The target is a phage transcriptional regulator of the ArpU family, from Clostridium.

Target sequence: MDYIREATEYLKSYSYLKGEEKELEEKIQEIEEELLNVKEIHYSDMPTGSNRNRPDDELVNTIFRLDKCKNKLDSMREDMKKIVLSLNKLPPYERDVLTYYYIDGIRDFSLYEKLRCSERKFYSDKAKIIRKFAIQLFGIEVIY

Starting nanobody, numbered sequentially along the chain rather than by an antibody scheme: EVQLVESGGGLVQAGGSLRLSCVASGINFGIFAMAWYRQPPGNERDWVATIGFSGPTYADSVKGRFTVSRDNAKNTLYLQMNSLEPEDTATYYCWDNRRKIWGQGTLVTVSS

This is the structural model for those sequences.
Amino acid sequence: MDYIREATEYLKSYSYLKGEEKELEEKIQEIEEELLNVKEIHYSDMPTGSNRNRPDDELVNTIFRLDKCKNKLDSMREDMKKIVLSLNKLPPYERDVLTYYYIDGIRDFSLYEKLRCSERKFYSDKAKIIRKFAIQLFGIEVIY
Amino acid sequence: EVQLVESGGGLVQAGGSLRLSCVASGINFGIFAMAWYRQPPGNERDWVATIGFSGPTYADSVKGRFTVSRDNAKNTLYLQMNSLEPEDTATYYCWDNRRKIWGQGTLVTVSS
């Protein structure tokens, strides 16, 4: 019986995921720069015939960390894609009601101006639309 | 600590243009909904523009003349104001919707 609350939390998670996506993208860029430095050390470090496993270990570790971050980023992007696809099944007004309120977190009077509706109409519509969204998202039967 | 600092205000002739900037410091909040508001002298704050999930939206009084945008790499929100009118005279404020914080404001004066 928590399907409306779970749909609401799913919508709210989009803003969190988007913030984490940006942080993870920045981390990946840092690791990619580190990878270039490790490769450069590997080339410049070998004036003799003896092999050194330490640069190769750092290279493997850096590649592993990079792959782990990229896989996490891909997973987060799939979650965000599912949210957007489910929202796009709604008519534009209904989608805007949910996205302005739950994703953008807009609570002031500009919300009603954007939607060209009264505060009372907005909250009445939102209650109906979140139930419709939950049905579409989870494929569940909502009891009225 | 998150802070918002507006700049780019000033005196401009009617029909002129200004570009306002709002720099966010302390964190990567430029990816969430951000807005511009303005407070005309002796009046309450009015909404001007928002950039969020569905892209930019504008108050009717500024549509076609103002453009909101952002550069997430620089944590900066912009407001390009064209075809300025004396009615646009106000202190312009940046608003971070997630953290519910205001900037200090930048004064725009449009003379006729």

All the structures and binding effects described here come from prediction, and none from measurement.

Is S54A, in CDR2, likely to make the binder stickier toward the target? No, it is likely less sticky. Replacing the binder's Ser54 with alanine removes a hydroxyl that could form hydrogen bonds. Neither this variant nor the starting nanobody settles into a reliable position on the target, however, so no particular contact can be blamed. The starting sequence remains the working design.

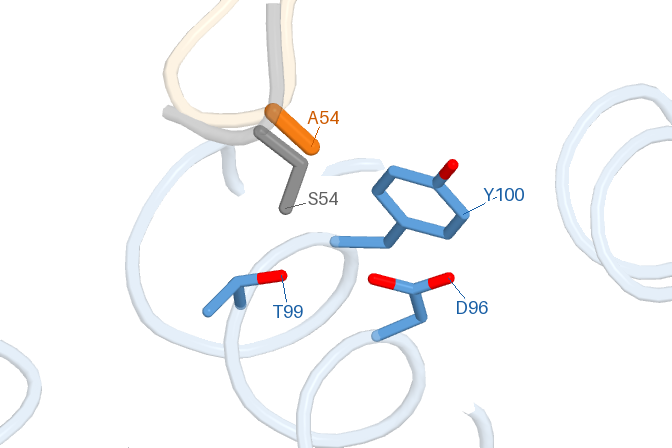
S54A near the target's Asp96, Thr99 and Tyr100, with the old side chain gray, the new one orange and target residues blue, as in all the close-ups. Here and below, any dashes link polar atoms that lie close in one sampled model; the text counts only contacts that most of the models share.

Would I regret ordering N28Q in CDR1 together with T57L in CDR2, as far as binding goes? Probably, since predicted binding gets worse. The first substitution lengthens an amide side chain, and the second trades a small polar residue for a hydrophobic one. The placement on the target is still uncertain and the two effects cannot be separated. Both are dropped.

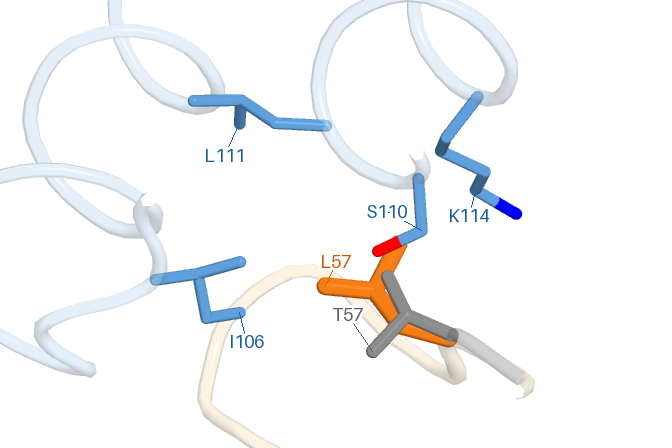
T57L near the target's Ile106, Ser110, Leu111 and Lys114, with the old binder laid onto the new pose.

How would T57Y change the binder's engagement with the target? It is predicted to weaken engagement. Tyrosine offers much more surface than the binder's Thr57, but no dependable binding arrangement emerges to show what that surface meets. Thr57 stays.

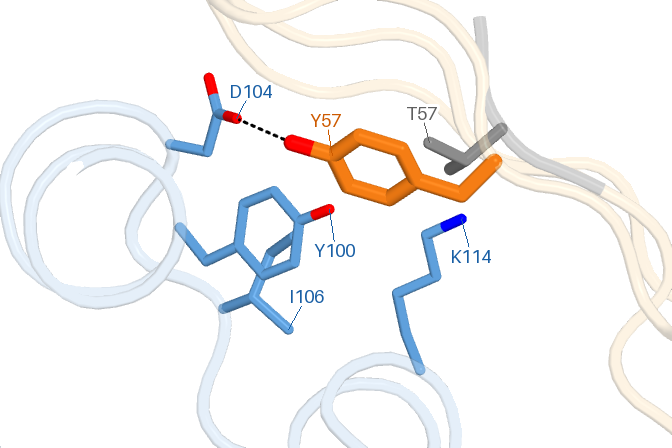
T57Y with the target's Tyr100, Asp104, Ile106 and Lys114.

Is F32W, in CDR1, likely to make the binder stickier? No, the prediction is for a looser hold. Tryptophan keeps the position aromatic while enlarging the ring system. The complex is poorly defined with either residue, which leaves the decline unexplained, and the working design is still the starting sequence.

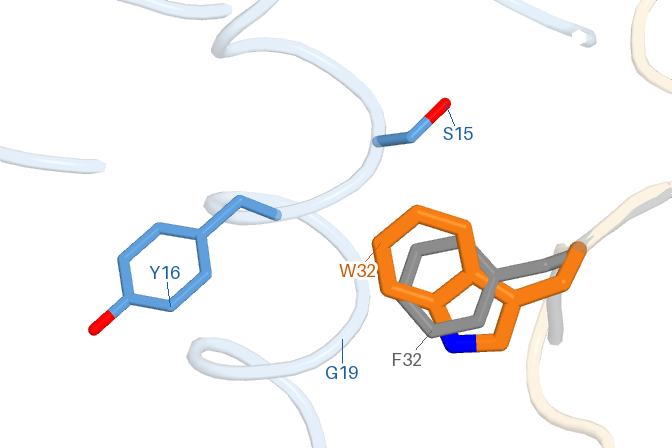
F32W beside the target's Ser15, Tyr16 and Gly19.

Is F32Y, combined with R98Q in CDR3, something I'd regret ordering? No, it greatly improves predicted binding. For the first time the nanobody takes up a well-defined position, with its Tyr32 resting against the target's Ser15. Its Gln98 has no lasting contact with the target.

Tyrosine adds a hydroxyl to the old phenyl ring, which may suit a polar neighbor such as serine, while glutamine removes a positive charge from CDR3. Either could matter, and because they arrive together, neither can be given the credit. Both enter the working design.

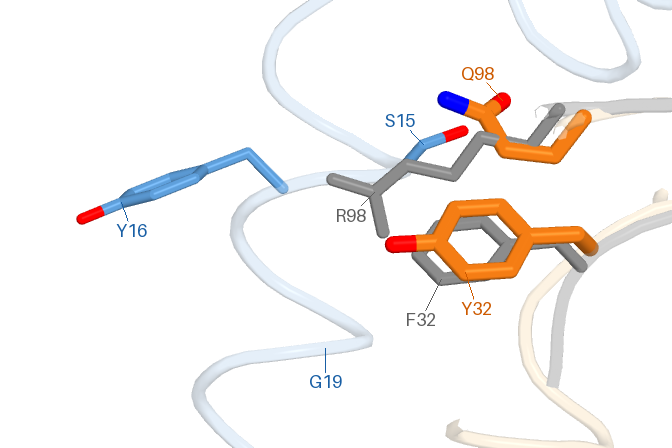
F32Y and R98Q, with the target's Ser15, Tyr16 and Gly19.

How would Y32H, together with G52E in CDR2, change engagement? It is expected to weaken it severely. In the working design, the binder's Tyr32 lies against the target's Ser15 and its Gly52 just grazes the target's Asp104. With both substitutions, the defined arrangement is lost. Histidine offers a smaller ring, and glutamate puts bulk and negative charge close to an aspartate, where there was no side chain before. Both are plausible causes, and neither is kept.

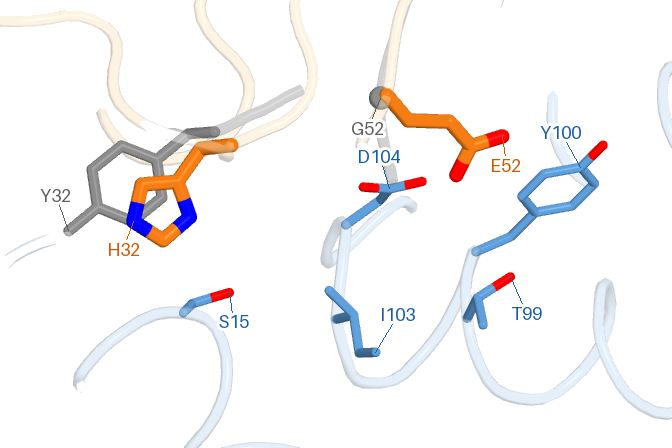
Y32H and G52E with the target's Ser15, Thr99, Tyr100, Ile103 and Asp104, the variant being laid onto the earlier design's pose.

Is K100T, in CDR3, likely to make the binder stickier? No, it is likely far less sticky. The binder's Lys100 forms a hydrogen bond to the backbone of the target's Gly105, in a loop, whereas Thr100 makes no consistent contact. Threonine can also donate a hydrogen bond, but it probably lacks the reach of lysine's long, flexible chain. Lys100 stays.

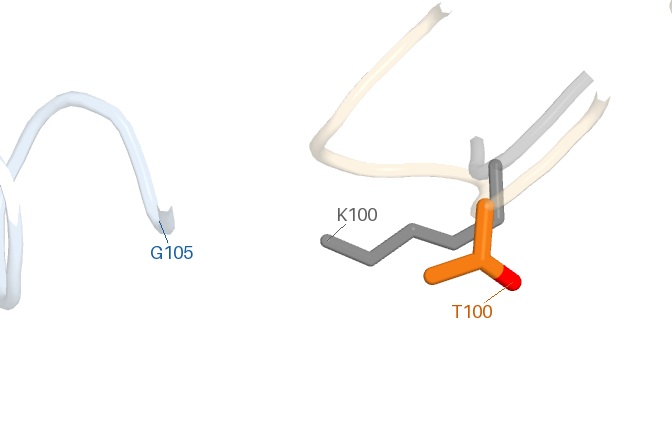
K100T and the target's Gly105.

Would I regret ordering F53T, in CDR2? Very probably, as predicted binding gets much worse. The binder's Phe53 nestles against the target's Tyr14, Leu87, Thr99 and Ile103, and its backbone forms a hydrogen bond to Asp104. With threonine, the nanobody can no longer be placed reliably. Those largely hydrophobic neighbors come from distant parts of the target's sequence, so the ring appears to anchor the binder where helices meet. A small polar side chain would leave much of that surface uncovered. The working design keeps Phe53.

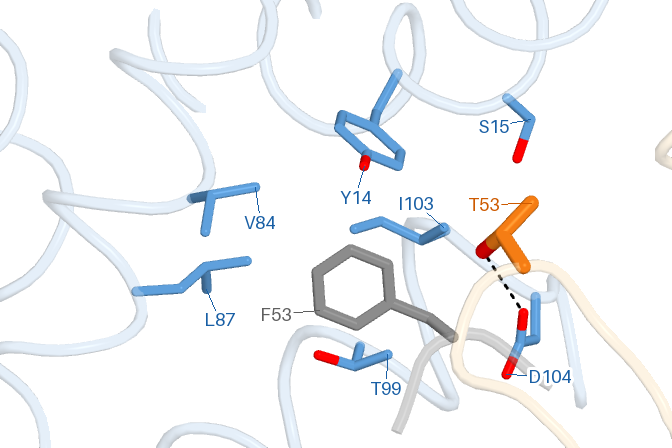
F53T among the target's Tyr14, Ser15, Val84, Leu87, Thr99, Ile103 and Asp104.

How would K100V change engagement with the target? It is predicted to weaken it sharply. Valine's side chain cannot replace the hydrogen bond from the binder's Lys100 to the target's Gly105, and the whole binding arrangement becomes uncertain. Threonine and valine are both short, uncharged and branched near the backbone, so length, charge or the shape of CDR3 could be at stake. Lysine is retained.

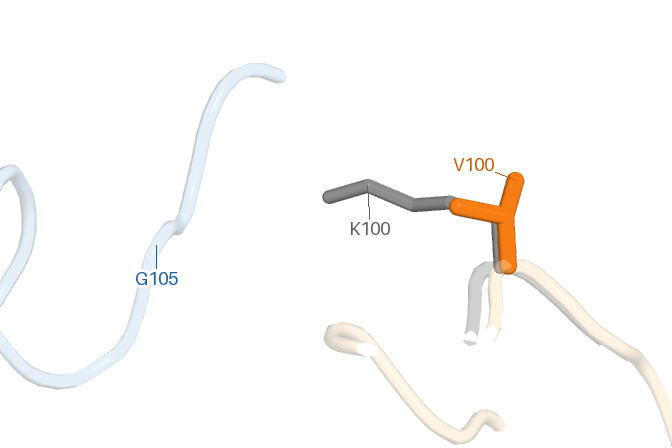
K100V and the target's Gly105, with the variant laid onto the earlier design's pose.

Is F53L likely to make the binder stickier? No, its modelled hold is far weaker. Leucine preserves the hydrophobic character of the binder's Phe53, yet here too no trustworthy pose remains. Being greasy is evidently not enough: the patch around the target's Tyr14, Leu87 and Ile103 seems to need the size or flat shape of a ring. This substitution is also discarded.

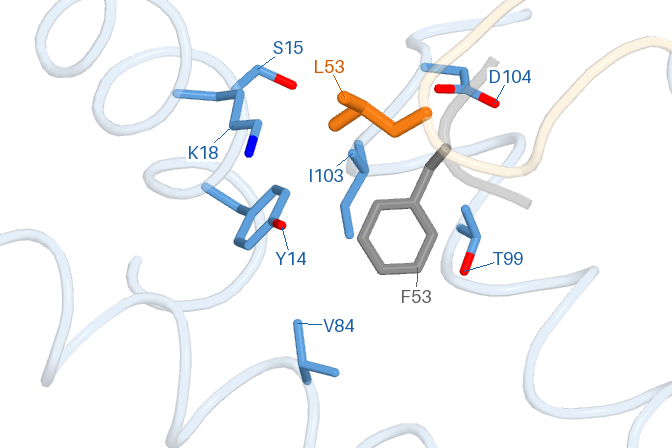
F53L with the target's Tyr14, Ser15, Lys18, Val84, Thr99, Ile103 and Asp104.

Is the pairing of I31V in CDR1 with T57N in CDR2 one I'd regret ordering? Probably, because computed binding gets worse. The binder's Val31 lies against the target's Lys18 and Gly19, just as Ile31 does. Its Thr57 only brushes the target's Tyr100 and Lys114, while Asn57 sits more closely on Lys114 alone. These modest differences do not explain the decline or say which substitution causes it. The working design still carries only F32Y and R98Q.

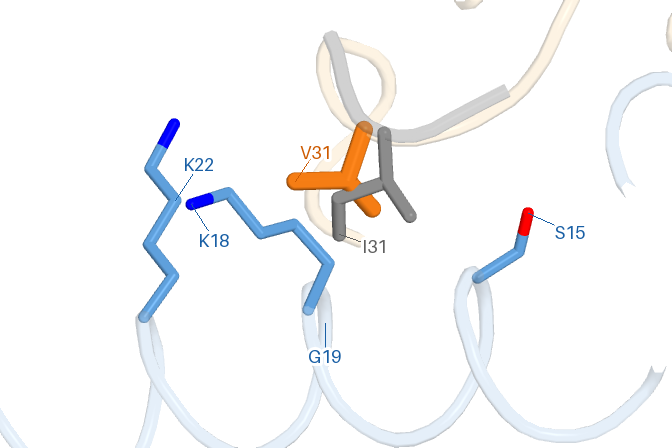
I31V near the target's Ser15, Lys18, Gly19 and Lys22.

How would N97Y, in CDR3, change engagement? It is predicted to strengthen it. The binder's Asn97 and its replacement both lean on the target's Ile106, but an aromatic ring probably makes a better partner for that hydrocarbon side chain than a small polar amide does.

The gain comes even though the hydrogen bond from the binder's Lys100 to the target's Gly105 disappears. That bond is therefore not indispensable, at least with Tyr97 present, and may not be the whole reason the Lys100 substitutions fare so poorly. N97Y joins the working design.

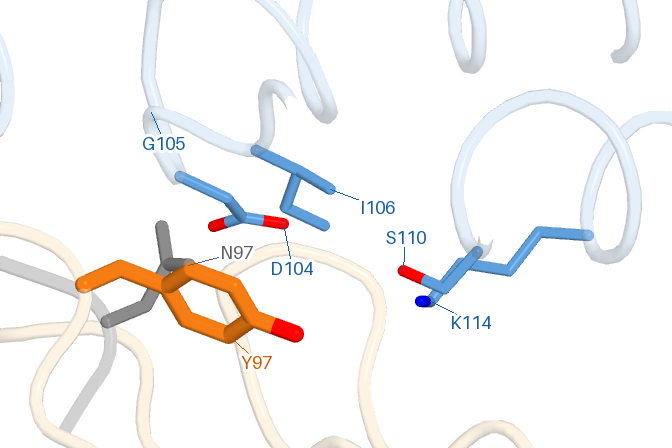
N97Y with the target's Asp104, Gly105, Ile106, Ser110 and Lys114.

Is I31V on its own likely to make the binder stickier? No, stickiness is likely about unchanged. One carbon smaller than isoleucine, the binder's Val31 keeps its contact with the target's Lys18 but gives up Gly19. Elsewhere, a hydrogen bond from the binder's Ser54 to the target's Thr99 is lost, with no evident cost. This points toward T57N as the cause of the earlier pair's decline, although the working design has changed since then. With nothing gained, Ile31 stays.

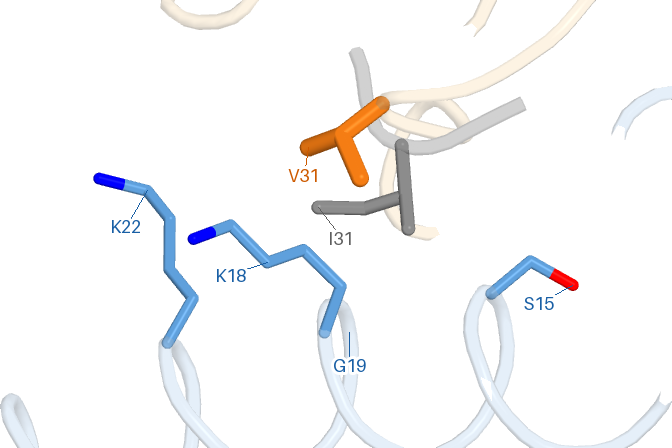
I31V alongside the target's Ser15, Lys18, Gly19 and Lys22.

Would I regret ordering A33T, in CDR1? Not really, since predicted binding is much the same. The binder's Ala33 sits against the target's Asp104, and threonine keeps that contact while adding a hydrogen bond to it. A new hydrogen bond need not be a net gain, perhaps because both partners must give up bonds to water to form it. The working design keeps alanine.

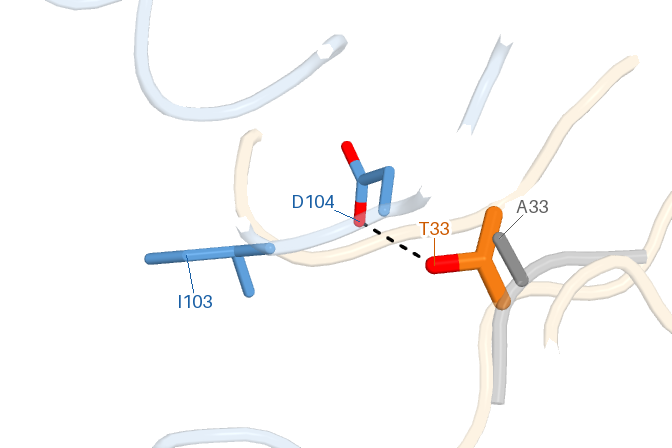
A33T next to the target's Ile103 and Asp104.

How would F53N and A59P, both in CDR2, change engagement when made together? They are expected to weaken it greatly. The binder's Asn53 holds none of the phenylalanine's contacts steadily, while Pro59, like Ala59, only skims the target's Glu113. The nanobody shifts on the target, losing the hydrogen bonds from its Tyr37 to Asp108 and from its Ser54 to Thr99. Given the other rounds at position 53, removal of the ring is the likelier cause, though proline's rigid backbone may contribute. Neither is carried forward.

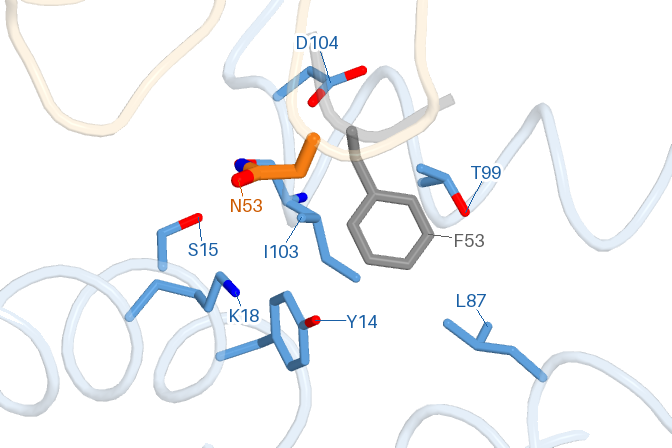
F53N with the target's Tyr14, Ser15, Lys18, Leu87, Thr99, Ile103 and Asp104.

Is I31R combined with S54T likely to make the binder stickier? No, it is likely less sticky. The binder's Arg31 finds no stable partner where Ile31 lies against the target's Lys18 and Gly19, possibly because its positive charge is unwelcome near Lys18 and Lys22. Meanwhile, the binder's Thr54 trades serine's hydrogen bond to Thr99 for glancing contact with the target's Asp96, Thr99 and Tyr100. That bond vanishes harmlessly with I31V, which casts more suspicion on the arginine, but this round cannot separate the two. Both are set aside.

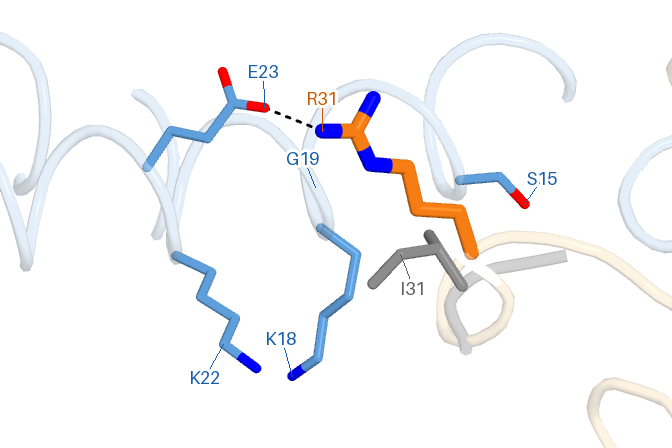
I31R near the target's Ser15, Lys18, Gly19, Lys22 and Glu23.

Is I31Y something I'd regret ordering? No, it improves predicted binding. The binder's Tyr31 covers the target's Lys18 and Gly19, the same partners that isoleucine has. Glycine leaves the helix surface open, and lysine offers a long hydrocarbon stem, so a broad, uncharged ring may lie across them more fully. The hydrogen bond from the binder's Ser54 to the target's Thr99 is again lost, yet the design gains overall. I31Y enters the working design.

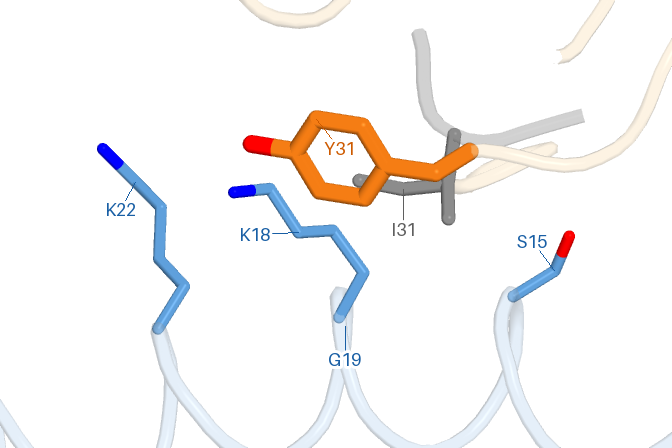
I31Y beside the target's Ser15, Lys18, Gly19 and Lys22.

The best design overall carries I31Y, F32Y, N97Y and R98Q. It is predicted to bind far better than the starting nanobody, with a confidently modelled interface.

Its sequence is: EVQLVESGGGLVQAGGSLRLSCVASGINFGYYAMAWYRQPPGNERDWVATIGFSGPTYADSVKGRFTVSRDNAKNTLYLQMNSLEPEDTATYYCWDYQRKIWGQGTLVTVSS

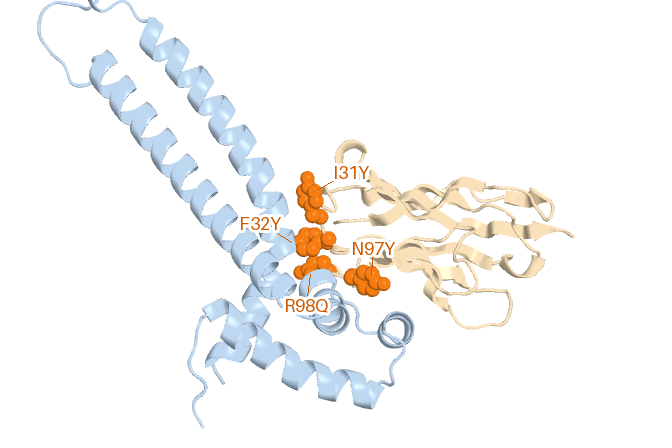
The whole final complex, with the target pale blue, the binder pale orange and the side chains that differ from the start shown as orange spheres.

Against this target, the predictions favor aromatic side chains at several binder positions. The clearest case is Phe53, set against the target's Tyr14, Leu87, Thr99 and Ile103, with its backbone bonded to Asp104. Tyrosine is preferred at 31, over the target's Lys18 and Gly19, and at 97, over Gly105 and Ile106. Tyr32, on the target's Ser15, is best kept with Gln98, since their benefit is seen only as a pair. Position 33, against Asp104, accepts either alanine or threonine.

The binder's framework and CDR2 supply further modelled contacts that no round tests. Tyr37 forms a hydrogen bond to the target's Asp108, Trp47 rests on Ser110, Glu113 and Lys114, and Thr50 bonds to Lys114. The binder's Asp60 makes a salt bridge with the target's Arg116, though the binder's Lys63 brings a like charge close to that same arginine.

The predictions argue against smaller, nonaromatic residues at binder position 53, even leucine, and against short branched replacements for Lys100. With less certainty, since each is tried only in a pair, they discourage glutamate at 52 near the target's Asp104 and arginine at 31 near its lysines. No variant that alters Ser54 or Thr57 comes out ahead. On the whole, they reward well-placed rings more than the addition or preservation of any single hydrogen bond.